Client: The target is a DUF4325 domain-containing protein from Gammaproteobacteria: MSNHMFDLKVTDFTKYPGPRYKVLGPNSGEEFREQYLIDALKSNSEVSVNLDGVLGYGSSFLEEIFGGIVRAMPTHPASMHPSGDKIIKYDFITLDMINFIKNNLVSNDDPSVIKEINSYITRQIKELGGN

The starting design is a 94-residue minibinder: GSGLGYLFLDENGKVIMKLSRSGSLIKAQFFDPDGVLFDTHGIPSTNLKEWLKEFLKRLKIDESSVDIDETVKNVKEAPDDESGIKYKFVLVKQ

Modelled complex:
């Protein structure tokens, strides 16, 4: 029997999250999304992100991961980061995958971060159906 | 509570970071040279001492210029930011 849910731990990446983008410094939200989250989603349709064990989270770090993963859907209208860099799109990312992440976040250290992340995801999902 | 928020100032007197309590978290707010807030970090109160040491290290701030134990104690004991909290100003050295 195989376990289809993948447990992805932010603390395996860093205990001290950094800025939004790779160009701004180490341990960025962009780096985690591209090197850890995307990699997990390539092999697993059901990913649970575990936020425990980290010293503290910046809003820009969290938004780039969880808002950024929605923007990486091929159907999302955003094509450019505010920096002017192109947003990389991944055809395999589905809304079901995004909703699973949203509903299966683990944050025992600080449950309030789940609400923050959900707000980022929800805002970007609304853009999928935008006018 | 009777604790304090903290404003960390560079050598030019500009605020680089504000520490305050927000519920069960410590909120670290970061400001650019024009005084515009550009990022906010939420820090579980139990992690504040370790977080602050890492922050000082990454900015190459002389740890002896900051009373870390006093800062951690006072910020943890502060009322929520919107409750008329008093702020202590700390001039940092790099």
């Amino acid at each position: 029997m195989s376990n289809h849910m993948f447990d992805l731990k932010v603390t395996d990446f860093t205990k001290y999250p950094g800025p939004r983008y790779k160009v701004l410094g180490p341990n960025s939200g962009e780096e985690f999304r591209e090197q850890y989250l995307i990699d997990a989603l390539k092999s697993n349709s059901e990913v649970s992100v575990n936020l425990d064990g980290v010293l503290g989270y910046g809003s820009s770090f969290l938004e780039e991961i969880f808002g950024g993963i929605v923007r990486a859907m091929p159907t999302h209208p955003a094509s450019m980061h505010p920096s002017g860099d192109k947003i990389i799109k991944y055809d395999f990312i589905t809304l079901d995958m995004i909703n699973f992440i949203k509903n299966n976040l683990v944050s025992n250290d600080d449950p309030s971060v789940i609400k923050e992340i959900n707000s980022y995801i929800t805002r970007q999902i609304k853009e999928l159906g935008g006018n | 509570g009777s604790g304090l928020g903290y404003l960390f100032l560079d050598e030019n007197g500009k605020v680089i970071m504000k520490l305050s309590r927000s519920g069960s978290l410590i909120k670290a707010q970061f400001f650019d040279p024009d005084g515009v807030l550009f990022d906010t970090h939420g820090i579980p109160s139990t992690n504040l001492k370790e977080w602050l040491k890492e922050f000082l290290k990454r900015l190459k701030i002389d740890e002896s210029s900051v009373d870390i134990d006093e800062t951690v104690k006072n910020v943890k004991e502060a009322p929520d930011d919107e409750s008329g909290i008093k702020y202590k100003f700390v001039l940092v050295k790099q």

How does it sit on the target?

Consultant: All structures and changes in binding here are computed, not measured. The binder's fourth strand pairs with the target backbone, T40 hydrogen-bonding to target S59 and G42 to target Y57. On that strand, H41 rests against target Y57 and G58, and D39 hydrogen-bonds to target S60. From the third strand, L25 reaches target D110.

The binder's first helix covers two target loop residues, L55 and Y16. Binder N47 and E50 meet L55, E54 and R58 meet Y16, and W51 spans both. N47 also hydrogen-bonds to the backbone of target V54 and L55.

Client: With this design as the parent, what does L25D do to the leucine beside target D110?

Consultant: It is predicted to diminish binding sharply. No reliable pose emerges, but two neighbouring carboxylates would plausibly repel each other.

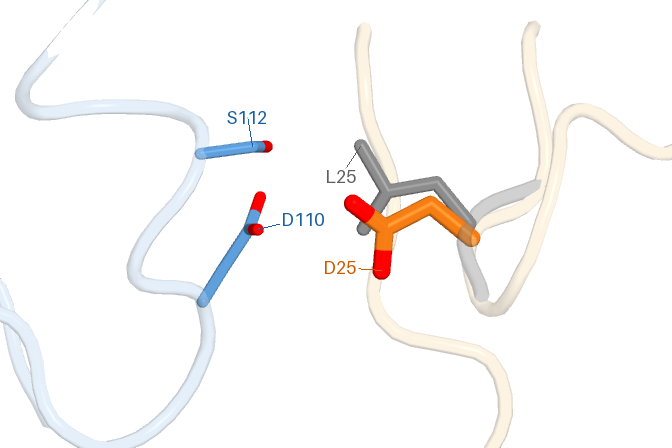
L25D laid onto the parent's pose, with the old side chain gray, the new one orange, and target D110 and S112 blue. The close-ups each come from a single predicted structure, whose polar contacts are dashed; the description keeps to bonds found in a majority of the models.

Client: Binder I43, on the fourth strand, only grazes target L55 and G56. What about I43L?

Consultant: That variant underperforms badly in silico and cannot be placed with confidence. Isoleucine's branching near the backbone favors strands, so it may help this one hold its shape.

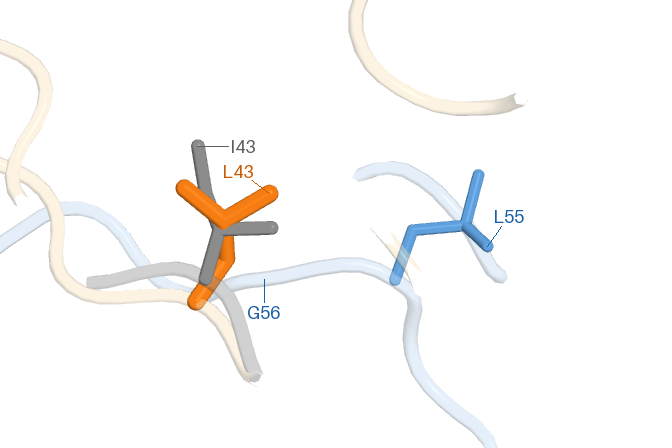
I43L overlaid on the parent's pose, near target L55 and G56.

Client: And E54Y, where the binder's glutamate lies against target Y16?

Consultant: It is expected to be a much weaker binder, with no dependable pose. Two tyrosines can stack, but there may be no room here for another ring.

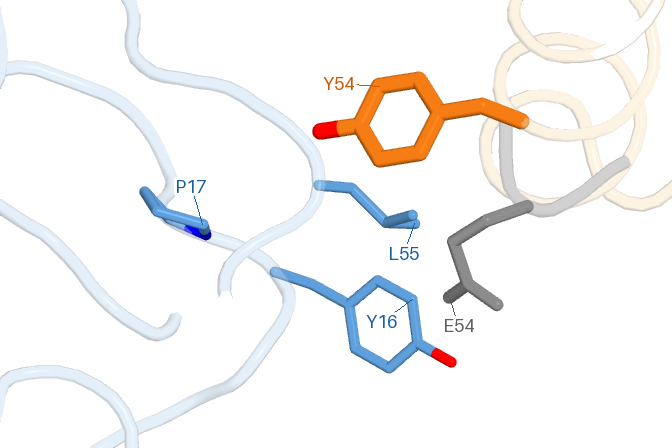
E54Y with target Y16, P17 and L55.

Client: Binder R58 also leans on target Y16. How does R58V fare?

Consultant: On this parent, it is predicted to diminish binding greatly. Its placement is uncertain; perhaps shortening the side chain removes support this interface depends on.

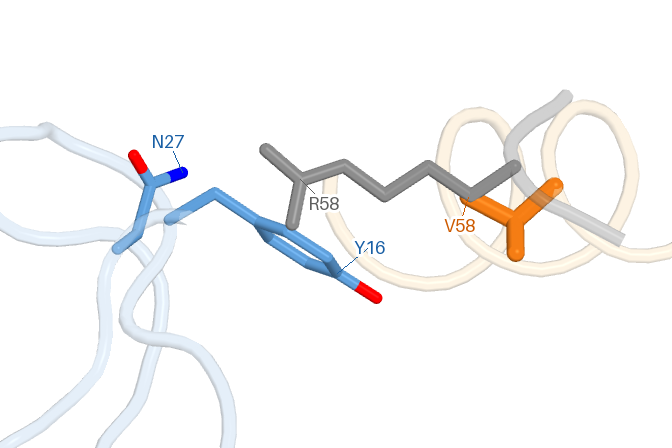
R58V laid onto the parent's pose, with target Y16 and N27.

Client: What about I43M, back at that faint contact with target L55 and G56?

Consultant: It underperforms severely in silico, without a trustworthy pose. Methionine, like leucine, is hydrophobic but lacks beta branching, which fits a structural role for isoleucine.

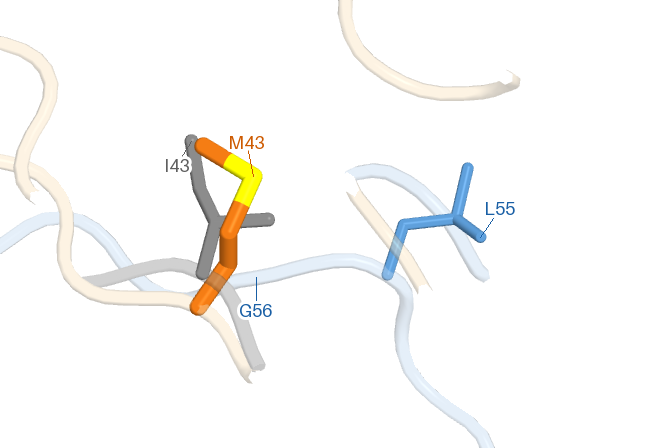
I43M overlaid on the parent's pose, beside target L55 and G56.

Client: Binder G42 meets target Y57 backbone to backbone. What happens with G42R?

Consultant: It is predicted to boost binding and becomes the parent. Arginine keeps the backbone bond and reaches a target helix, hydrogen-bonding to S112 and forming a salt bridge with E116. Binder D39 also gains a bond to the backbone of target S59. The benefit probably comes from engaging surface that glycine cannot reach, or from steadying the strand.

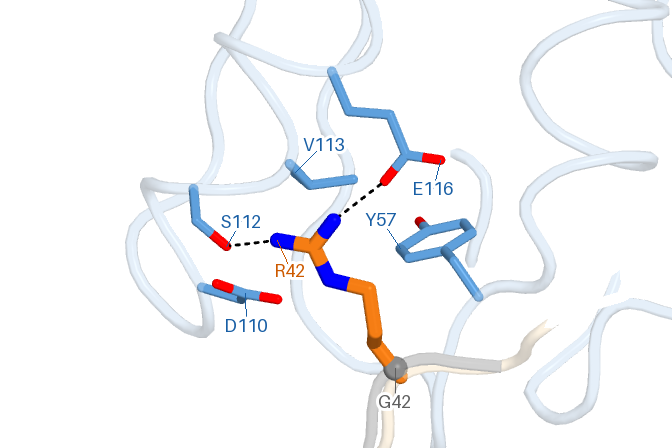
G42R with target Y57, S112 and E116.

Client: Binder D39 now nestles against target S60, bonding to its side chain and the backbone of S59 and S60. What does D39Y do?

Consultant: A far weaker binder is expected, and no clear pose is found. A bulky ring probably cannot reproduce the small carboxylate's close hydrogen bonds.

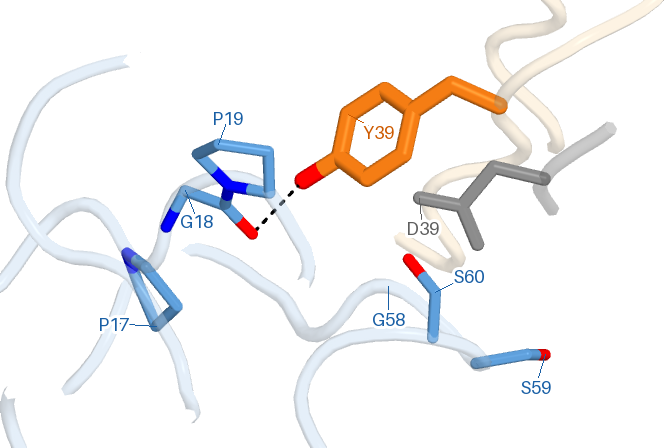
D39Y with target P17, G58, S59 and S60.

Client: And R42W, replacing the arginine that contacts target Y57, S112 and E116?

Consultant: Predicted binding is about unchanged, so the parent keeps arginine. Tryptophan retains the backbone bond to Y57 but neither side-chain bond. That suggests a substantial side chain can serve here without a salt bridge.

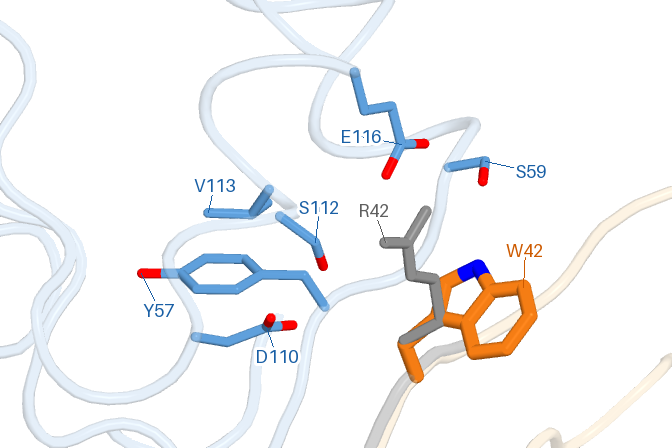
R42W with target Y57, S112, V113 and E116.

Client: What of L25N, at the leucine touching target D110?

Consultant: It performs on a par with the parent in silico and is not carried forward. Asparagine hydrogen-bonds to D110, apparently a fair trade for leucine's packing. Its resemblance to aspartate points to charge as the trouble with L25D, though the parents differ.

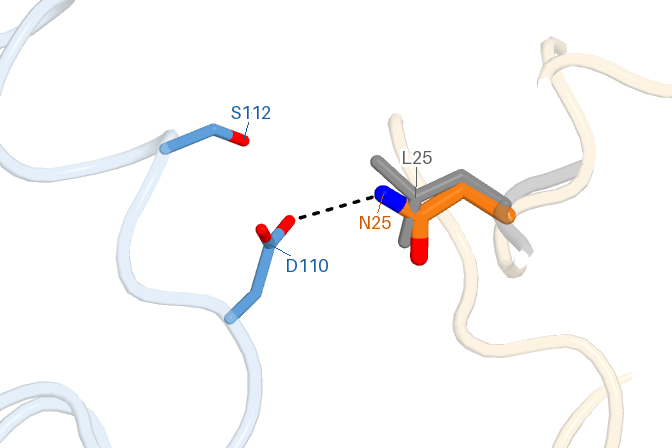
L25N with target D110 and S112.

Client: Binder W51 spans target Y16 and L55. How does W51V do?

Consultant: It is predicted to diminish binding drastically. There is no reliable pose to inspect, but valine is probably too small to bridge the two loops.

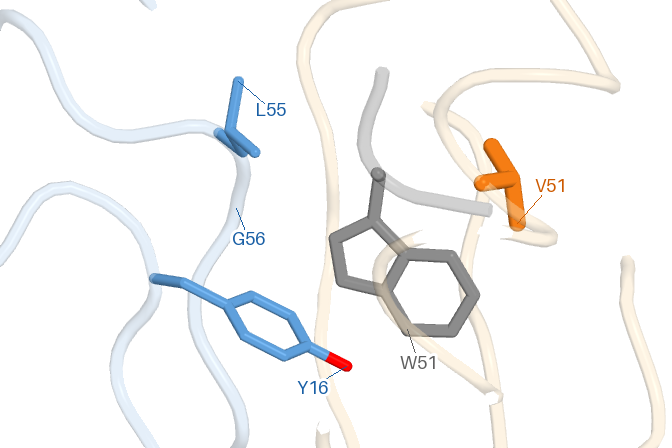
W51V laid onto the parent's pose, with target Y16, L55 and G56.

Client: What does R58V do at the target Y16 contact, now that the parent carries G42R?

Consultant: This time it outperforms in silico, making G42R+R58V the parent. Valine touches target Y16 and P26. Meanwhile, binder L25 loses contact with target D110, and binder T40 and N47 each lose a hydrogen bond, to target S59 and V54 respectively. Those contacts do not readily explain the reversal. Possibly R42 anchors the binder well enough for a compact hydrophobic residue to become useful.

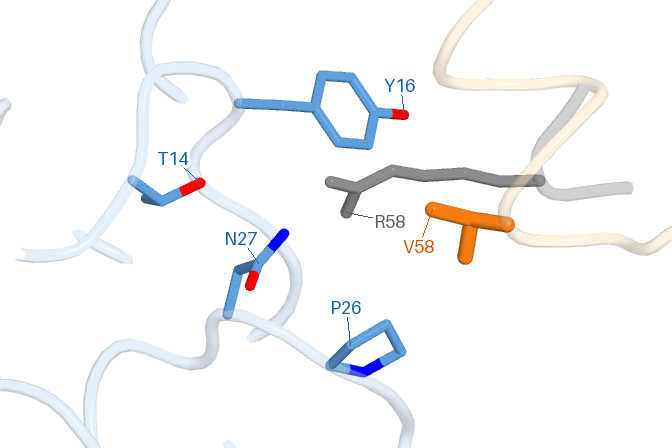
R58V with target T14, Y16, P26 and N27.

Client: Binder F55, on the first helix, just brushes target Y16. What about F55T?

Consultant: It is expected to be a stronger binder, and the edit joins the parent. Threonine hydrogen-bonds to Y16, likely a better use of the position than a loosely engaged ring. Binder L25 regains target D110 and binder N47 its bond to target V54, while binder V58 leaves target P26.

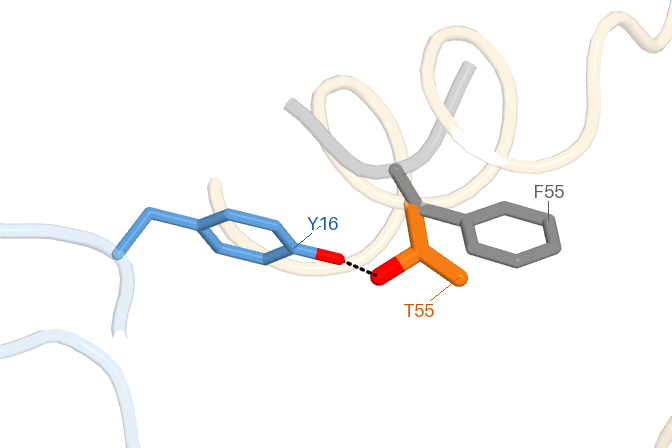
F55T with target Y16.

Client: And D39S, where the binder's aspartate holds the side chain and backbone of target S60?

Consultant: It underperforms by a wide margin in silico. Serine hardly reaches S60, and the hydrogen bonds disappear. Together with D39Y, this suggests the site needs aspartate's particular reach and hydrogen-bond acceptors.

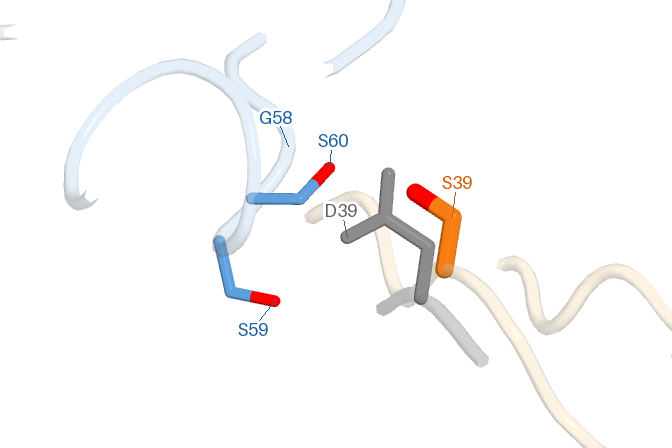
D39S with target G58, S59 and S60.

Client: How about W51F, at the tryptophan lying across target Y16 and L55?

Consultant: It is expected to be a weaker binder. Phenylalanine keeps Y16 but loses L55, and a new bond from binder H41 to the backbone of target G58 apparently does not compensate. As with valine, insufficient size is the likely cause.

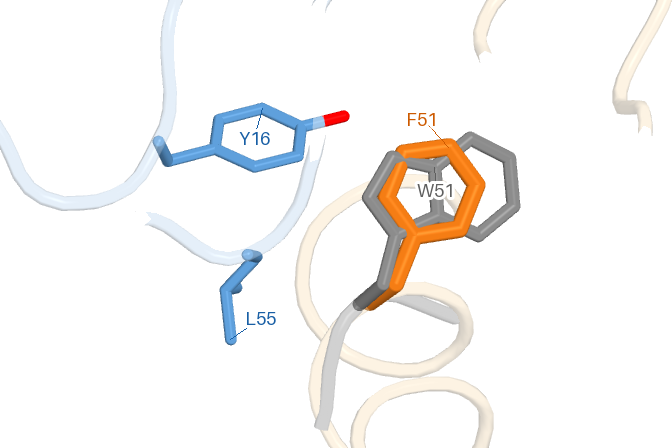
W51F with target Y16 and L55.

Client: Binder H41 rests on target Y57 and G58. What does H41F do?

Consultant: It makes little predicted difference, and histidine stays. Phenylalanine covers the same residues, so a flat ring seems to matter more than histidine's polarity.

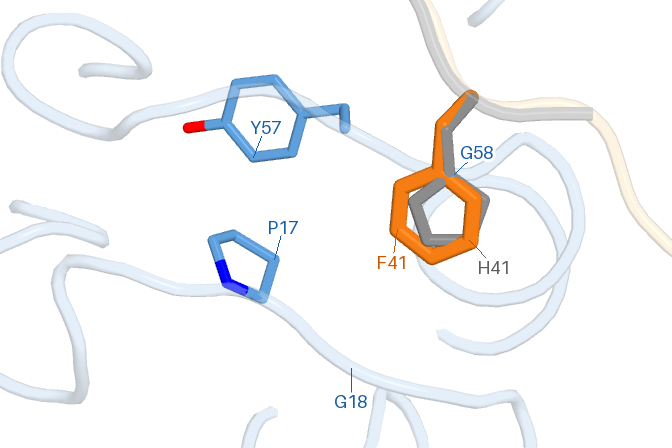
H41F with target P17, G18, Y57 and G58.

Client: And L25M, again at the leucine against target D110?

Consultant: It roughly matches the parent in silico, so leucine remains. Methionine keeps the contact. Binder R42 trades its salt bridge with target E116 for one with D110 and a bond to S112, while binder T40 regains a bond to target S59. These arrangements appear about equivalent.

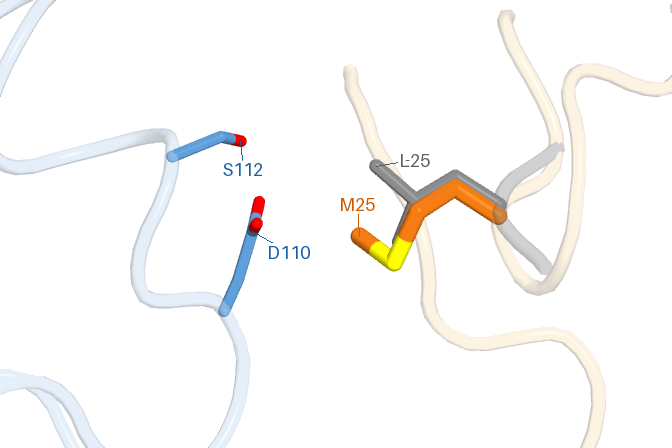
L25M with target D110 and S112.

Client: In the parent, R42 bonds to the backbone of target Y57 and pairs with target E116. What about R42D?

Consultant: It is predicted to diminish binding. The backbone bond survives, but aspartate puts a negative charge near E116. Since neutral tryptophan is tolerated in an earlier parent, repulsion or smaller size is a likelier cause than the missing salt bridge alone.

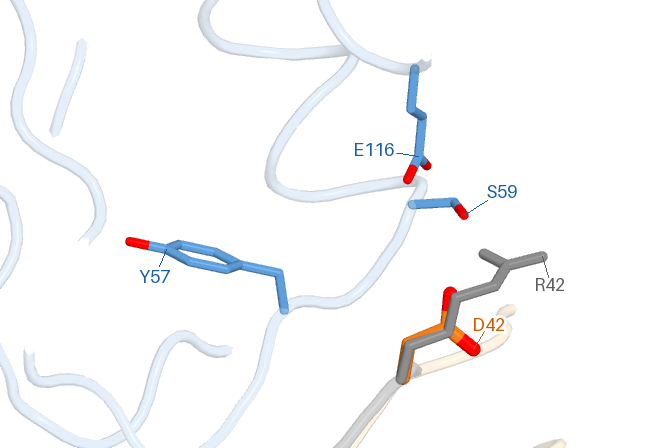
R42D with target Y57, S59 and E116.

Client: Which design comes out best overall?

Consultant: G42R+F55T+R58V, which has a confidently modelled interface and is expected to be a much stronger binder than the start. Its sequence is: GSGLGYLFLDENGKVIMKLSRSGSLIKAQFFDPDGVLFDTHRIPSTNLKEWLKETLKVLKIDESSVDIDETVKNVKEAPDDESGIKYKFVLVKQ

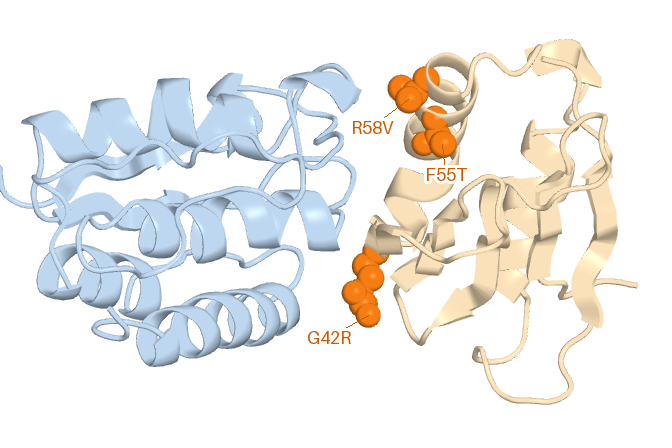
The final complex, with the target pale blue, the binder pale orange, and the side chains of G42R+F55T+R58V as orange spheres.

Client: What does this target want from a binder?

Consultant: The predictions favor a strand that pairs with the backbone of target Y57 and S59 through binder positions 42 and 40. Along it, they favor aspartate at 39 for target S60, a ring at 41, isoleucine at 43, and a large side chain at 42, where arginine and tryptophan do similarly. Binder position 25 accepts leucine, methionine or asparagine.

On the binder's helix, they favor tryptophan at 51 to span target Y16 and L55, and threonine at 55 to hydrogen-bond with Y16. Valine at 58 helps with R42 present, but hurts badly in the starting design. Binder N47 and E50 keep their contacts with target L55, though no variant tests them.

The predictions argue against acidic residues at binder positions 25 and 42, which face target D110 and E116. They also disfavor shrinking binder W51, putting tyrosine at 54, and replacing D39 or I43, even when the swap looks as mild as isoleucine to leucine.